# Designing an antibody against a biotin carboxyl carrier domain

The target is a bacterial biotin carboxyl carrier domain-containing protein: MVGTFYRRPAPDRPPFVEIGQDVGPDDAVCLVEVMKLFNTIVAGQAGRIVEICVEDATPVAVGQVLVRIDPAD

The starting antibody Fv, numbered sequentially along each chain: VH: QVQLQQPGAELVMPGASVKLSCKASGYDFTIYPSHWVKQRPGEGLEWIGEILPYIGKTNDNQKFKGKATLTVDKSSSTAYMQLSSLTSEDSAVYYCARDAPSYYPSNALGYWGQGTSVTVSS VL: DIQMTQSPSSLSASLGGKVTITCKASQDIIKFLAWYQHKPGKGPRLLIHYASRLQPGIPSRFSGSGSGRDYSFSISNLEPVDIATYYCLQMYSPGTFGAGTKLELK

Modelled complex:
């Protein structure tokens, strides 16, 4: 998918998540704009954020990994 | 627990404007796009546009450019759509909606209001 | 803009039966397609997203499939509560609904 990755909901807000943060499946982790449509992305599983793979406000491609989660026990 | 509350009905005069509200609860209103959808009597659904509440950025169906204006009030967690220069073609039910949770971009509308029926009298 | 051609416009089927509804996009939408149930007096209900993924809480008798431009949606073991109008929606680009399929039981 071709779009733009955003780490935060707005320039003056903290990022959705930080490395080391615990998340549940429905916790928002980023925002992606694809073809002029916004998509708020959730973790999809419980675990800990171990990597944020894309810089804020940068283009992303189809299949590109956005964040990595170490699954909960 | 996610809820989108809309008034049931609005009666308006041709040529006037109306501002429809959609009050959100049960989630962080500022981090999810709000969407608006139109259905004329006996007709199908049309997507009008979306707004990302915190920054106020919109993406709109070109068909509704100049007709519909999307705004938000972050402090009351309320999305608004103003319809201008009303004609009988604008008589419809208008829904607000929010994305279902997804770990990939899909933009599926998982939560819906009950709709506001707008009647433009002649 | 992406056009969505939904077929058929109406269906009549028996309790316990199976129906299939199709949507064809004017261009590849890479599975950015969802299926909705709409009953009078209520907001639409999301059934399936990303072409084939069942929304939590939706019975498994609903299913979807497809890729590229061609998508289908099926209901098996039809029940009276399934009387509704069904819509596809593409959201790869600014959204476009199919025209809808009105389902009635005979």
């Amino acid at each position: 998918m071709v779009g733009t990755f955003y780490r935060r909901p707005a320039p003056d807000r903290p990022p959705f998540v930080e490395i080391g943060q615990d998340v549940g499946p429905d916790d928002a982790v980023c925002l992606v704009e694809v073809m002029k449509l916004f998509n708020t992305i959730v973790a999809g599983q419980a675990g800990r954020i171990v990597e944020i793979c894309v810089e804020d406000a940068t283009p992303v491609a189809v299949g590109q990994v956005l964040v990595r989660i170490d699954p909960a026990d | 627990q996610v809820q989108l509350q809309q008034p049931g009905a609005e009666l308006v005069m041709p040529g006037a404007s109306v501002k429809l509200s959609c009050k959100a609860s049960g989630y962080d209103f500022t981090i999810y796009p709000s969407h608006w959808v139109k259905q004329r009597p006996g007709e199908g659904l049309e997507w009008i546009g979306e707004i990302l509440p915190y920054i106020g950025k919109t993406n709109d169906n070109q068909k509704f450019k100049g007709k519909a204006t999307l705004t938000v009030d972050k402090s009351s967690s309320t999305a608004y759509m103003q319809l201008s220069s009303l004609t009988s073609e604008d008589s419809a039910v208008y829904y607000c909606a929010r994305d279902a949770p997804s770990y990939y971009p899909s933009n599926a509308l998982g939560y819906w209001g009950q709709g506001t029926s707008v009647t433009v009298s002649s | 803009d992406i056009q969505m051609t939904q077929s058929p416009s109406s269906l009549s089927a028996s309790l316990g039966g199976k129906v299939t509804i199709t949507c064809k996009a004017s261009q590849d939408i890479i599975k950015f397609l969802a299926w909705y149930q709409h009953k009078p007096g209520k907001g639409p209900r999301l059934l399936i997203h990303y072409a084939s993924r069942l929304q939590p809480g939706i019975p498994s008798r609903f299913s979807g499939s497809g890729s590229g431009r061609d998508y289908s949606f099926s209901i098996s073991n039809l029940e009276p509560v399934d009387i509704a109008t069904y819509y596809c929606l593409q959201m790869y680009s600014p959204g476009t609904f199919g025209a809808g399929t009105k389902l009635e039981l005979k």

All structures and binding effects here, however plausible, are computed predictions rather than measurements.

## CDR-H2, CDR-H3 and CDR-L3

Step 1. Does heavy-chain L52F improve predicted binding, or is it a liability?

Result: It improves predicted binding and becomes the working design. In CDR-H2, Leu52 rests against target Leu31 and Phe38. Phenylalanine keeps both contacts and also reaches target Pro9, so its broad ring probably covers this nonpolar patch more fully.

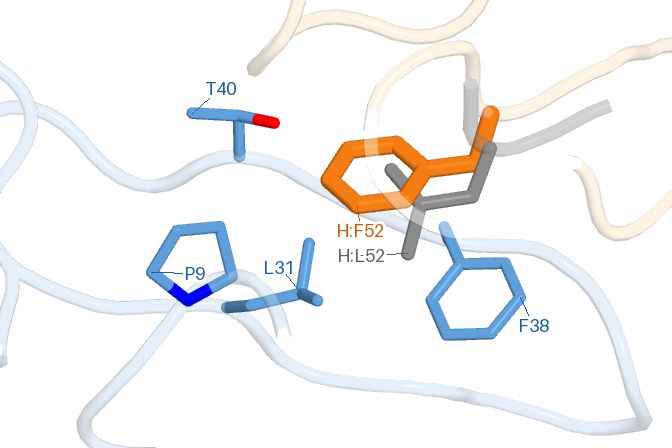
Heavy-chain L52F beside target Pro9, Leu31 and Phe38, with the old side chain gray, the new one orange and target residues blue. Each close-up shows one of several predicted models, with close polar atoms joined by dashes; only those that persist from model to model count as bonds in the text.

Step 2. Does heavy-chain F52K/N107H reduce the modelled hold on the target?

Result: Yes, sharply. No reliable bound structure emerges. Lysine brings charge to the nonpolar patch, while histidine replaces a CDR-H3 asparagine that hydrogen-bonds to target Asn39 through both backbone and side chain. Either swap could be responsible.

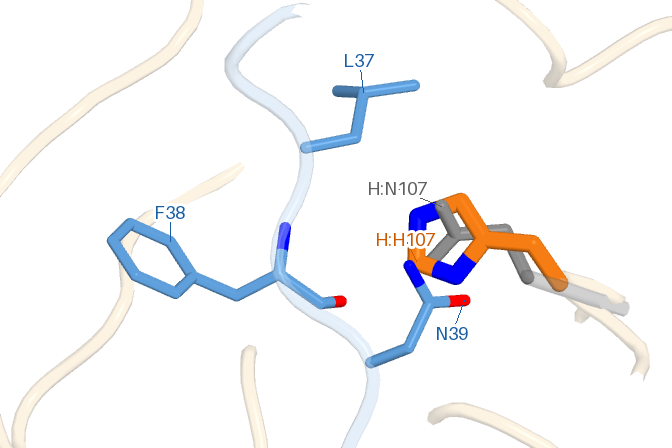
Heavy-chain N107H, overlaid on the earlier design's pose, near target Leu37, Phe38 and Asn39.

Step 3. Rate heavy-chain N107E with light-chain Y92R: helps, hurts or neutral?

Result: It hurts predicted binding badly, leaving the pose uncertain. Glutamate cannot donate hydrogen bonds as asparagine's amide does, and arginine puts charge where CDR-L3 Tyr92 lies against hydrophobic target Val34 and Met35. Their effects cannot be separated.

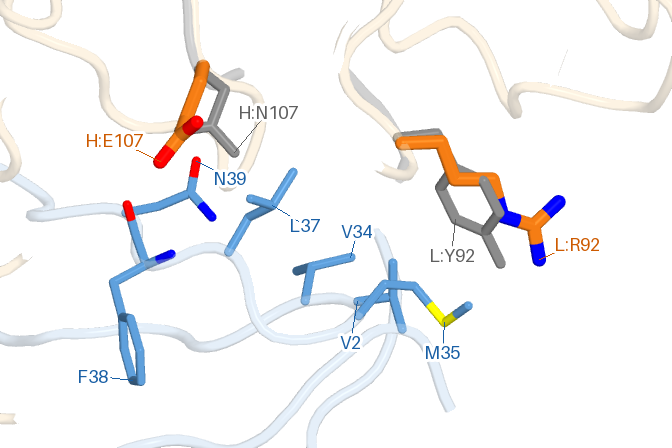
Heavy-chain N107E and light-chain Y92R near target Val34, Met35, Leu37 and Asn39.

Step 4. Would heavy-chain Y103T with light-chain Y92W help or hurt the interaction?

Result: The pair is predicted to help greatly, and both swaps join the working design. In CDR-H3, Tyr103 leans on target Gly44, whereas threonine only grazes target Ile41 through Gly44. Tryptophan keeps tyrosine's contacts with target Val34 and Met35, offering a larger nonpolar face, and neighboring light-chain Ser93 gains a hydrogen bond to the Met35 backbone. Neither swap can be credited alone.

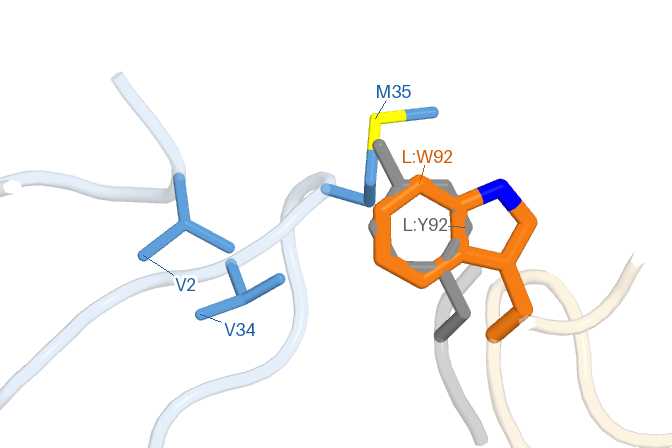
Light-chain Y92W beside target Val2, Val34 and Met35.

## CDR-H3 and CDR-H2 along the target's strands

Step 5. How does heavy-chain P101K fare against the working design?

Result: It fares far worse in the prediction. Lysine trades proline's contact with target Val42 for a salt bridge to target Asp26. Meanwhile, heavy-chain Phe52 and Tyr54 lose touch with target Pro9, suggesting that in this setting the charge pair comes at the expense of packing elsewhere.

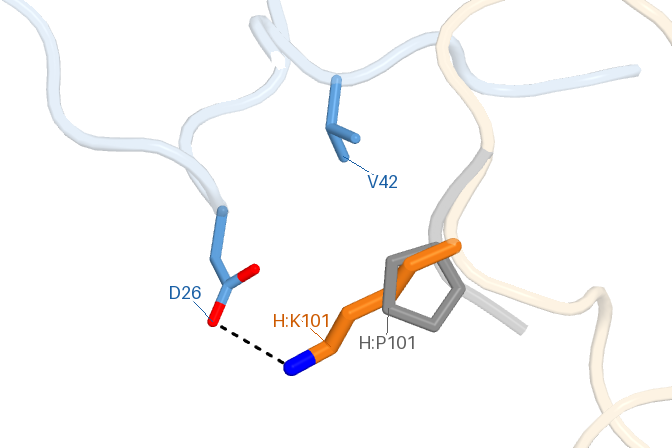
Heavy-chain P101K near target Asp26 and Val42.

Step 6. Say whether heavy-chain P105S hurts or helps binding.

Result: It hurts predicted binding considerably. Pro105 nestles against target Val32, Val34 and Asn39, but serine keeps only Val32. Proline probably supplies both a nonpolar surface and a stiff loop, which small, polar serine cannot.

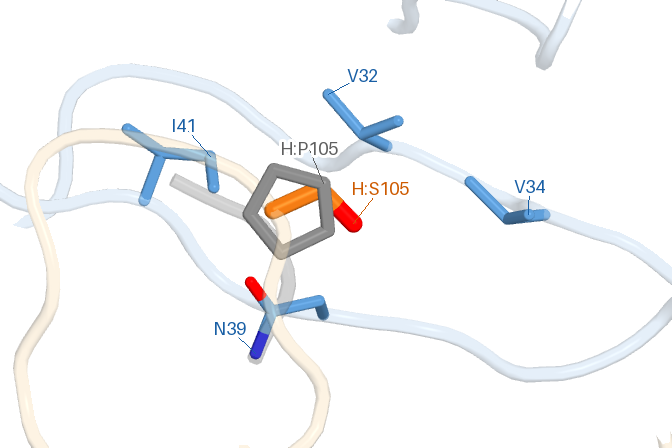
Heavy-chain P105S among target Val32, Val34, Asn39 and Ile41.

Step 7. Is heavy-chain F52M an improvement or a liability?

Result: It is a large predicted liability. Methionine keeps target Leu31 and picks up Phe38 but gives up Pro9, which the leucine in step 1 also misses. Hydrophobicity alone seems insufficient, and a flat, rigid ring may fit better.

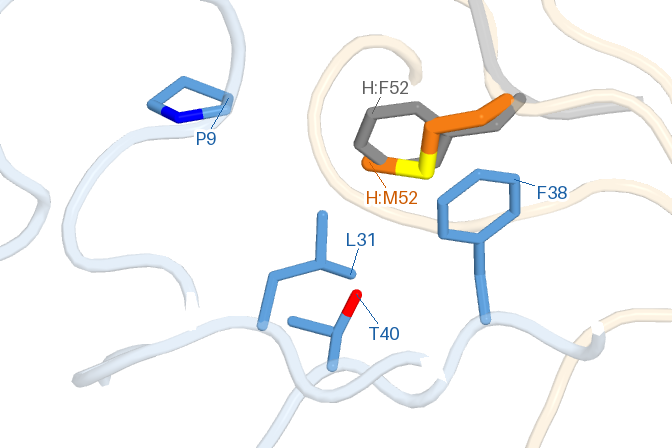
Heavy-chain F52M beside target Pro9, Leu31 and Phe38.

Step 8. Does heavy-chain N107F loosen the antibody's grip?

Result: Yes, the predicted grip is much weaker. Phenylalanine keeps the backbone hydrogen bond to target Asn39 and the contact with Leu37, and adds packing against target Val34, Phe38 and Asn39. However, the side-chain hydrogen bond to Asn39 disappears. That bond, or asparagine's compact size, apparently matters more than extra contact.

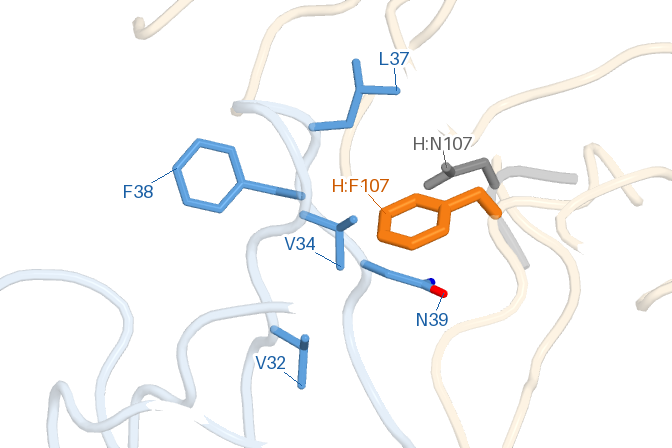
Heavy-chain N107F among target Val34, Leu37, Phe38 and Asn39.

## The heavy-chain loops around target Phe38 and Thr40

Step 9. How would you rate heavy-chain F52Y/I55S?

Result: It hurts predicted binding severely, and no dependable pose is found. Tyrosine adds a hydroxyl near target Pro9 and Leu31, while serine removes the isoleucine side chain resting on target Phe38. Both make a greasy contact more polar, and either may be at fault.

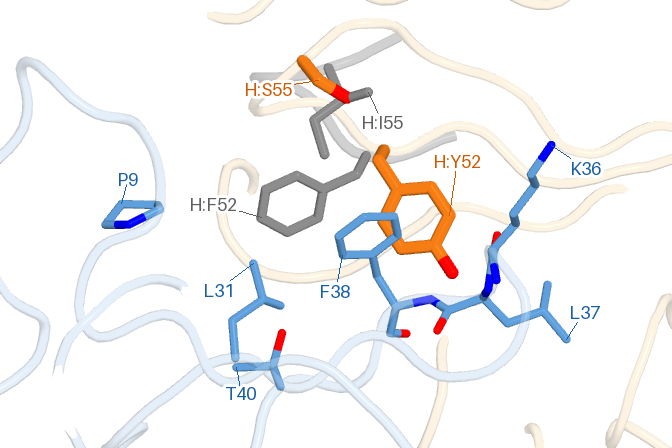
Heavy-chain F52Y/I55S, overlaid on the earlier design's pose, near target Pro9, Leu31 and Phe38.

Step 10. Would heavy-chain I31N/P101V help or hurt?

Result: It is predicted to hurt greatly, with no trustworthy placement on the target. In CDR-H1, Ile31 covers target Pro9 and Phe16, a surface that probably suits polar asparagine poorly. Valine also removes the proline ring beside target Val42, so the cause remains open.

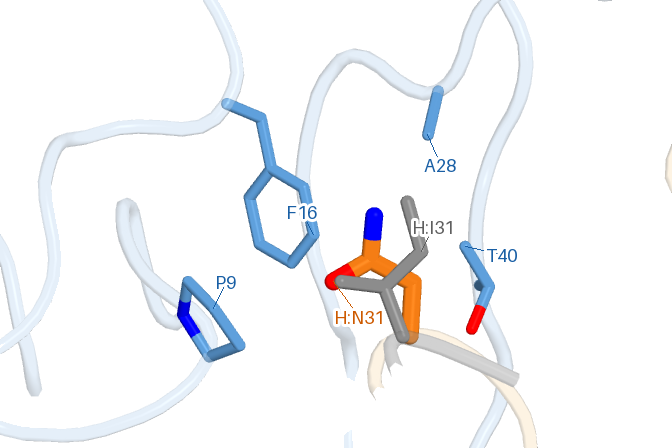
Heavy-chain I31N, overlaid on the earlier design's pose, near target Pro9, Phe16 and Thr40.

Step 11. How does heavy-chain I31S/E50L compare with the working design?

Result: Its predicted binding is far worse. Serine retains position 31's backbone hydrogen bond to target Thr40 but loses the packing against Pro9 and Phe16. In CDR-H2, Glu50 touches target Leu37 and hydrogen-bonds to the Phe38 backbone, whereas leucine cannot make that bond and merely brushes Leu37. Both losses may contribute.

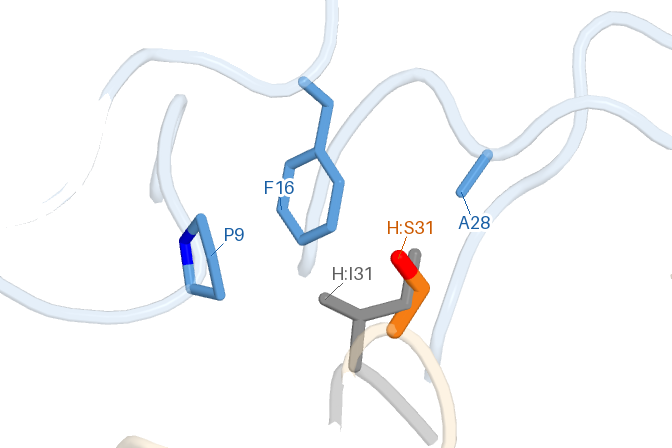
Heavy-chain I31S near target Pro9, Phe16 and Ala28.

Step 12. Say whether heavy-chain P33A/P101K hurts or helps.

Result: It helps predicted binding, and both swaps enter the working design. Lys101 forms the salt bridge to target Asp26 seen in step 5, but now preserves proline's contact with target Val42. Heavy-chain Phe52 keeps target Pro9 and regains Phe38.

The only sequence difference from step 5 is P33A in CDR-H1, where both proline and alanine make scant target contact. Alanine may let the loops settle around the lysine, although its effect without Lys101 is unknown.

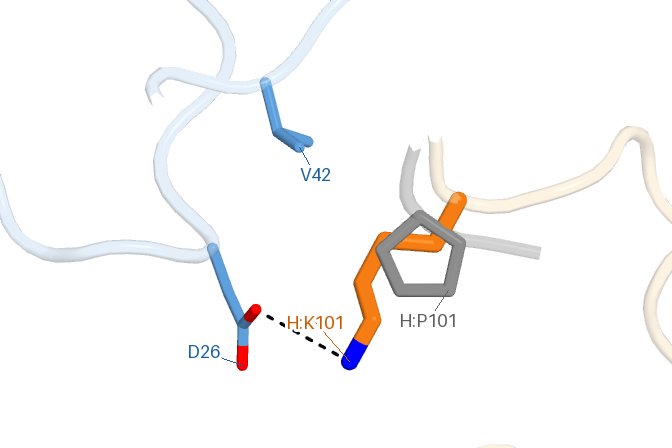
Heavy-chain P101K near target Asp26 and Val42.

## CDR-L2, CDR-H1 and the neighboring loops

Step 13. Does light-chain Y50L improve binding, or is it a liability?

Result: Neither. Predicted binding is about the same, and the working design keeps its tyrosine. This CDR-L2 residue only skims target Val62, and leucine makes no lasting contact, so the position probably contributes little.

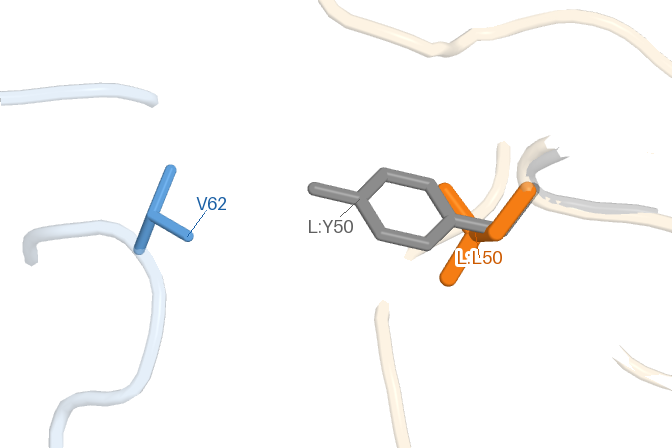
Light-chain Y50L near target Val62.

Step 14. Does heavy-chain Y32L reduce the hold on the target?

Result: Yes, the modelled hold is much reduced. Both side chains lie against target Thr40, so the local contacts do not explain it. Heavy-chain Thr58 and Asn59 lose hydrogen bonds to the backbones of target Lys36 and Met35, respectively, hinting that the tyrosine helps position the binder.

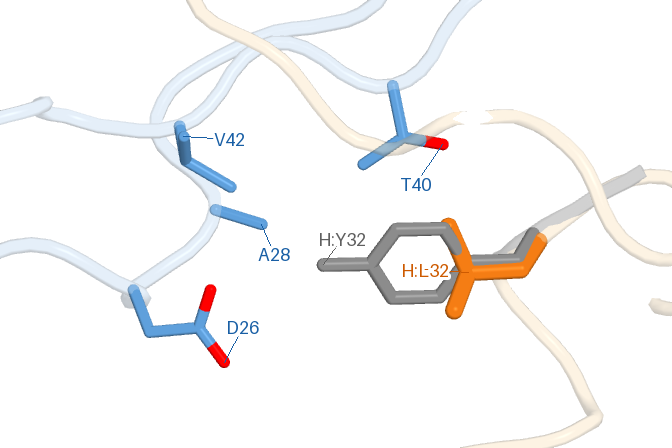
Heavy-chain Y32L near target Asp26, Thr40 and Val42.

Step 15. Rate heavy-chain I31R: helps, hurts or neutral?

Result: It hurts predicted binding heavily, and no convincing complex forms. Long, charged arginine replaces the isoleucine covering target Pro9 and Phe16. This single swap suggests that the patch prefers a compact hydrophobic partner, consistent with the asparagine and serine variants.

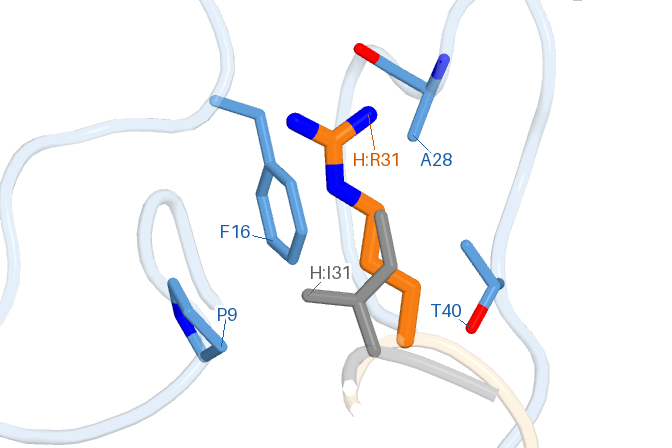
Heavy-chain I31R, overlaid on the earlier design's pose, near target Pro9, Phe16 and Thr40.

Step 16. Would heavy-chain F52G/S102W help or hurt the interaction?

Result: The predicted interaction suffers greatly, and the pose is unresolved. Glycine removes the ring touching target Pro9, Leu31 and Phe38. Bulky tryptophan might disturb the backbone-to-backbone hydrogen bond between CDR-H3 Ser102 and target Val42. Either could account for the loss.

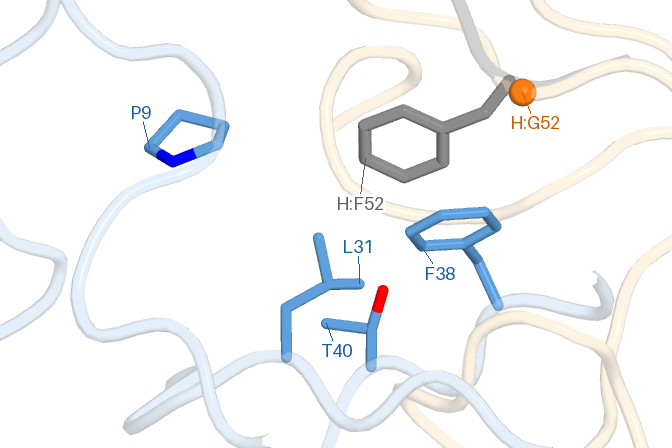
Heavy-chain F52G, overlaid on the earlier design's pose, near target Pro9, Leu31 and Phe38.

## What this target wants from a binder

The best design, from step 12, carries heavy-chain P33A/L52F/P101K/Y103T and light-chain Y92W. It has a confidently modelled interface and far better predicted binding than the start.

Its sequence is: VH: QVQLQQPGAELVMPGASVKLSCKASGYDFTIYASHWVKQRPGEGLEWIGEIFPYIGKTNDNQKFKGKATLTVDKSSSTAYMQLSSLTSEDSAVYYCARDAKSTYPSNALGYWGQGTSVTVSS VL: DIQMTQSPSSLSASLGGKVTITCKASQDIIKFLAWYQHKPGKGPRLLIHYASRLQPGIPSRFSGSGSGRDYSFSISNLEPVDIATYYCLQMWSPGTFGAGTKLELK

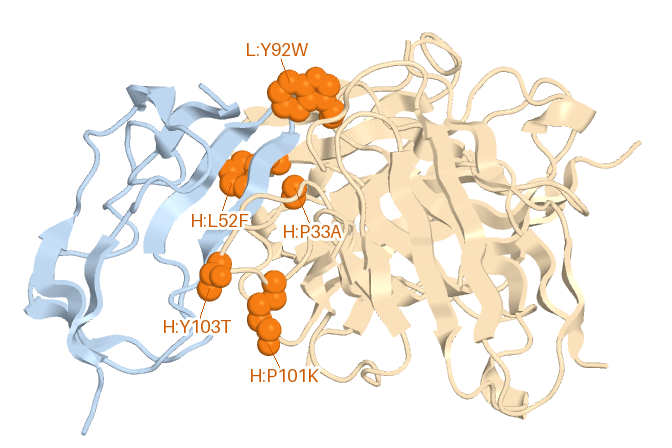
The whole final complex, with the target pale blue, the binder pale orange and side chains that differ from the start as orange spheres.

The predictions favor well-fitted nonpolar side chains on the target's hydrophobic patches. Heavy-chain Ile31 covers target Pro9 and Phe16, heavy-chain Phe52 spans target Pro9, Leu31 and Phe38, and heavy-chain Pro105 meets target Val32 and Val34. Light-chain Trp92, on target Val34 and Met35, is favored together with the small heavy-chain Thr103.

They also favor keeping the heavy chain's hydrogen bonds: Asn107 to target Asn39, Glu50 to the target Phe38 backbone and Ser102 to the target Val42 backbone, though the last two are changed only alongside other swaps. Heavy-chain Tyr32 is preferred over leucine at target Thr40, and the salt bridge from heavy-chain Lys101 to target Asp26 pays off only with heavy-chain Ala33.

The models argue against charged or polar groups on the nonpolar patches, flexible methionine at heavy-chain position 52, and bulk in place of heavy-chain Asn107. A new contact is no guarantee of better predicted binding if it displaces one already there.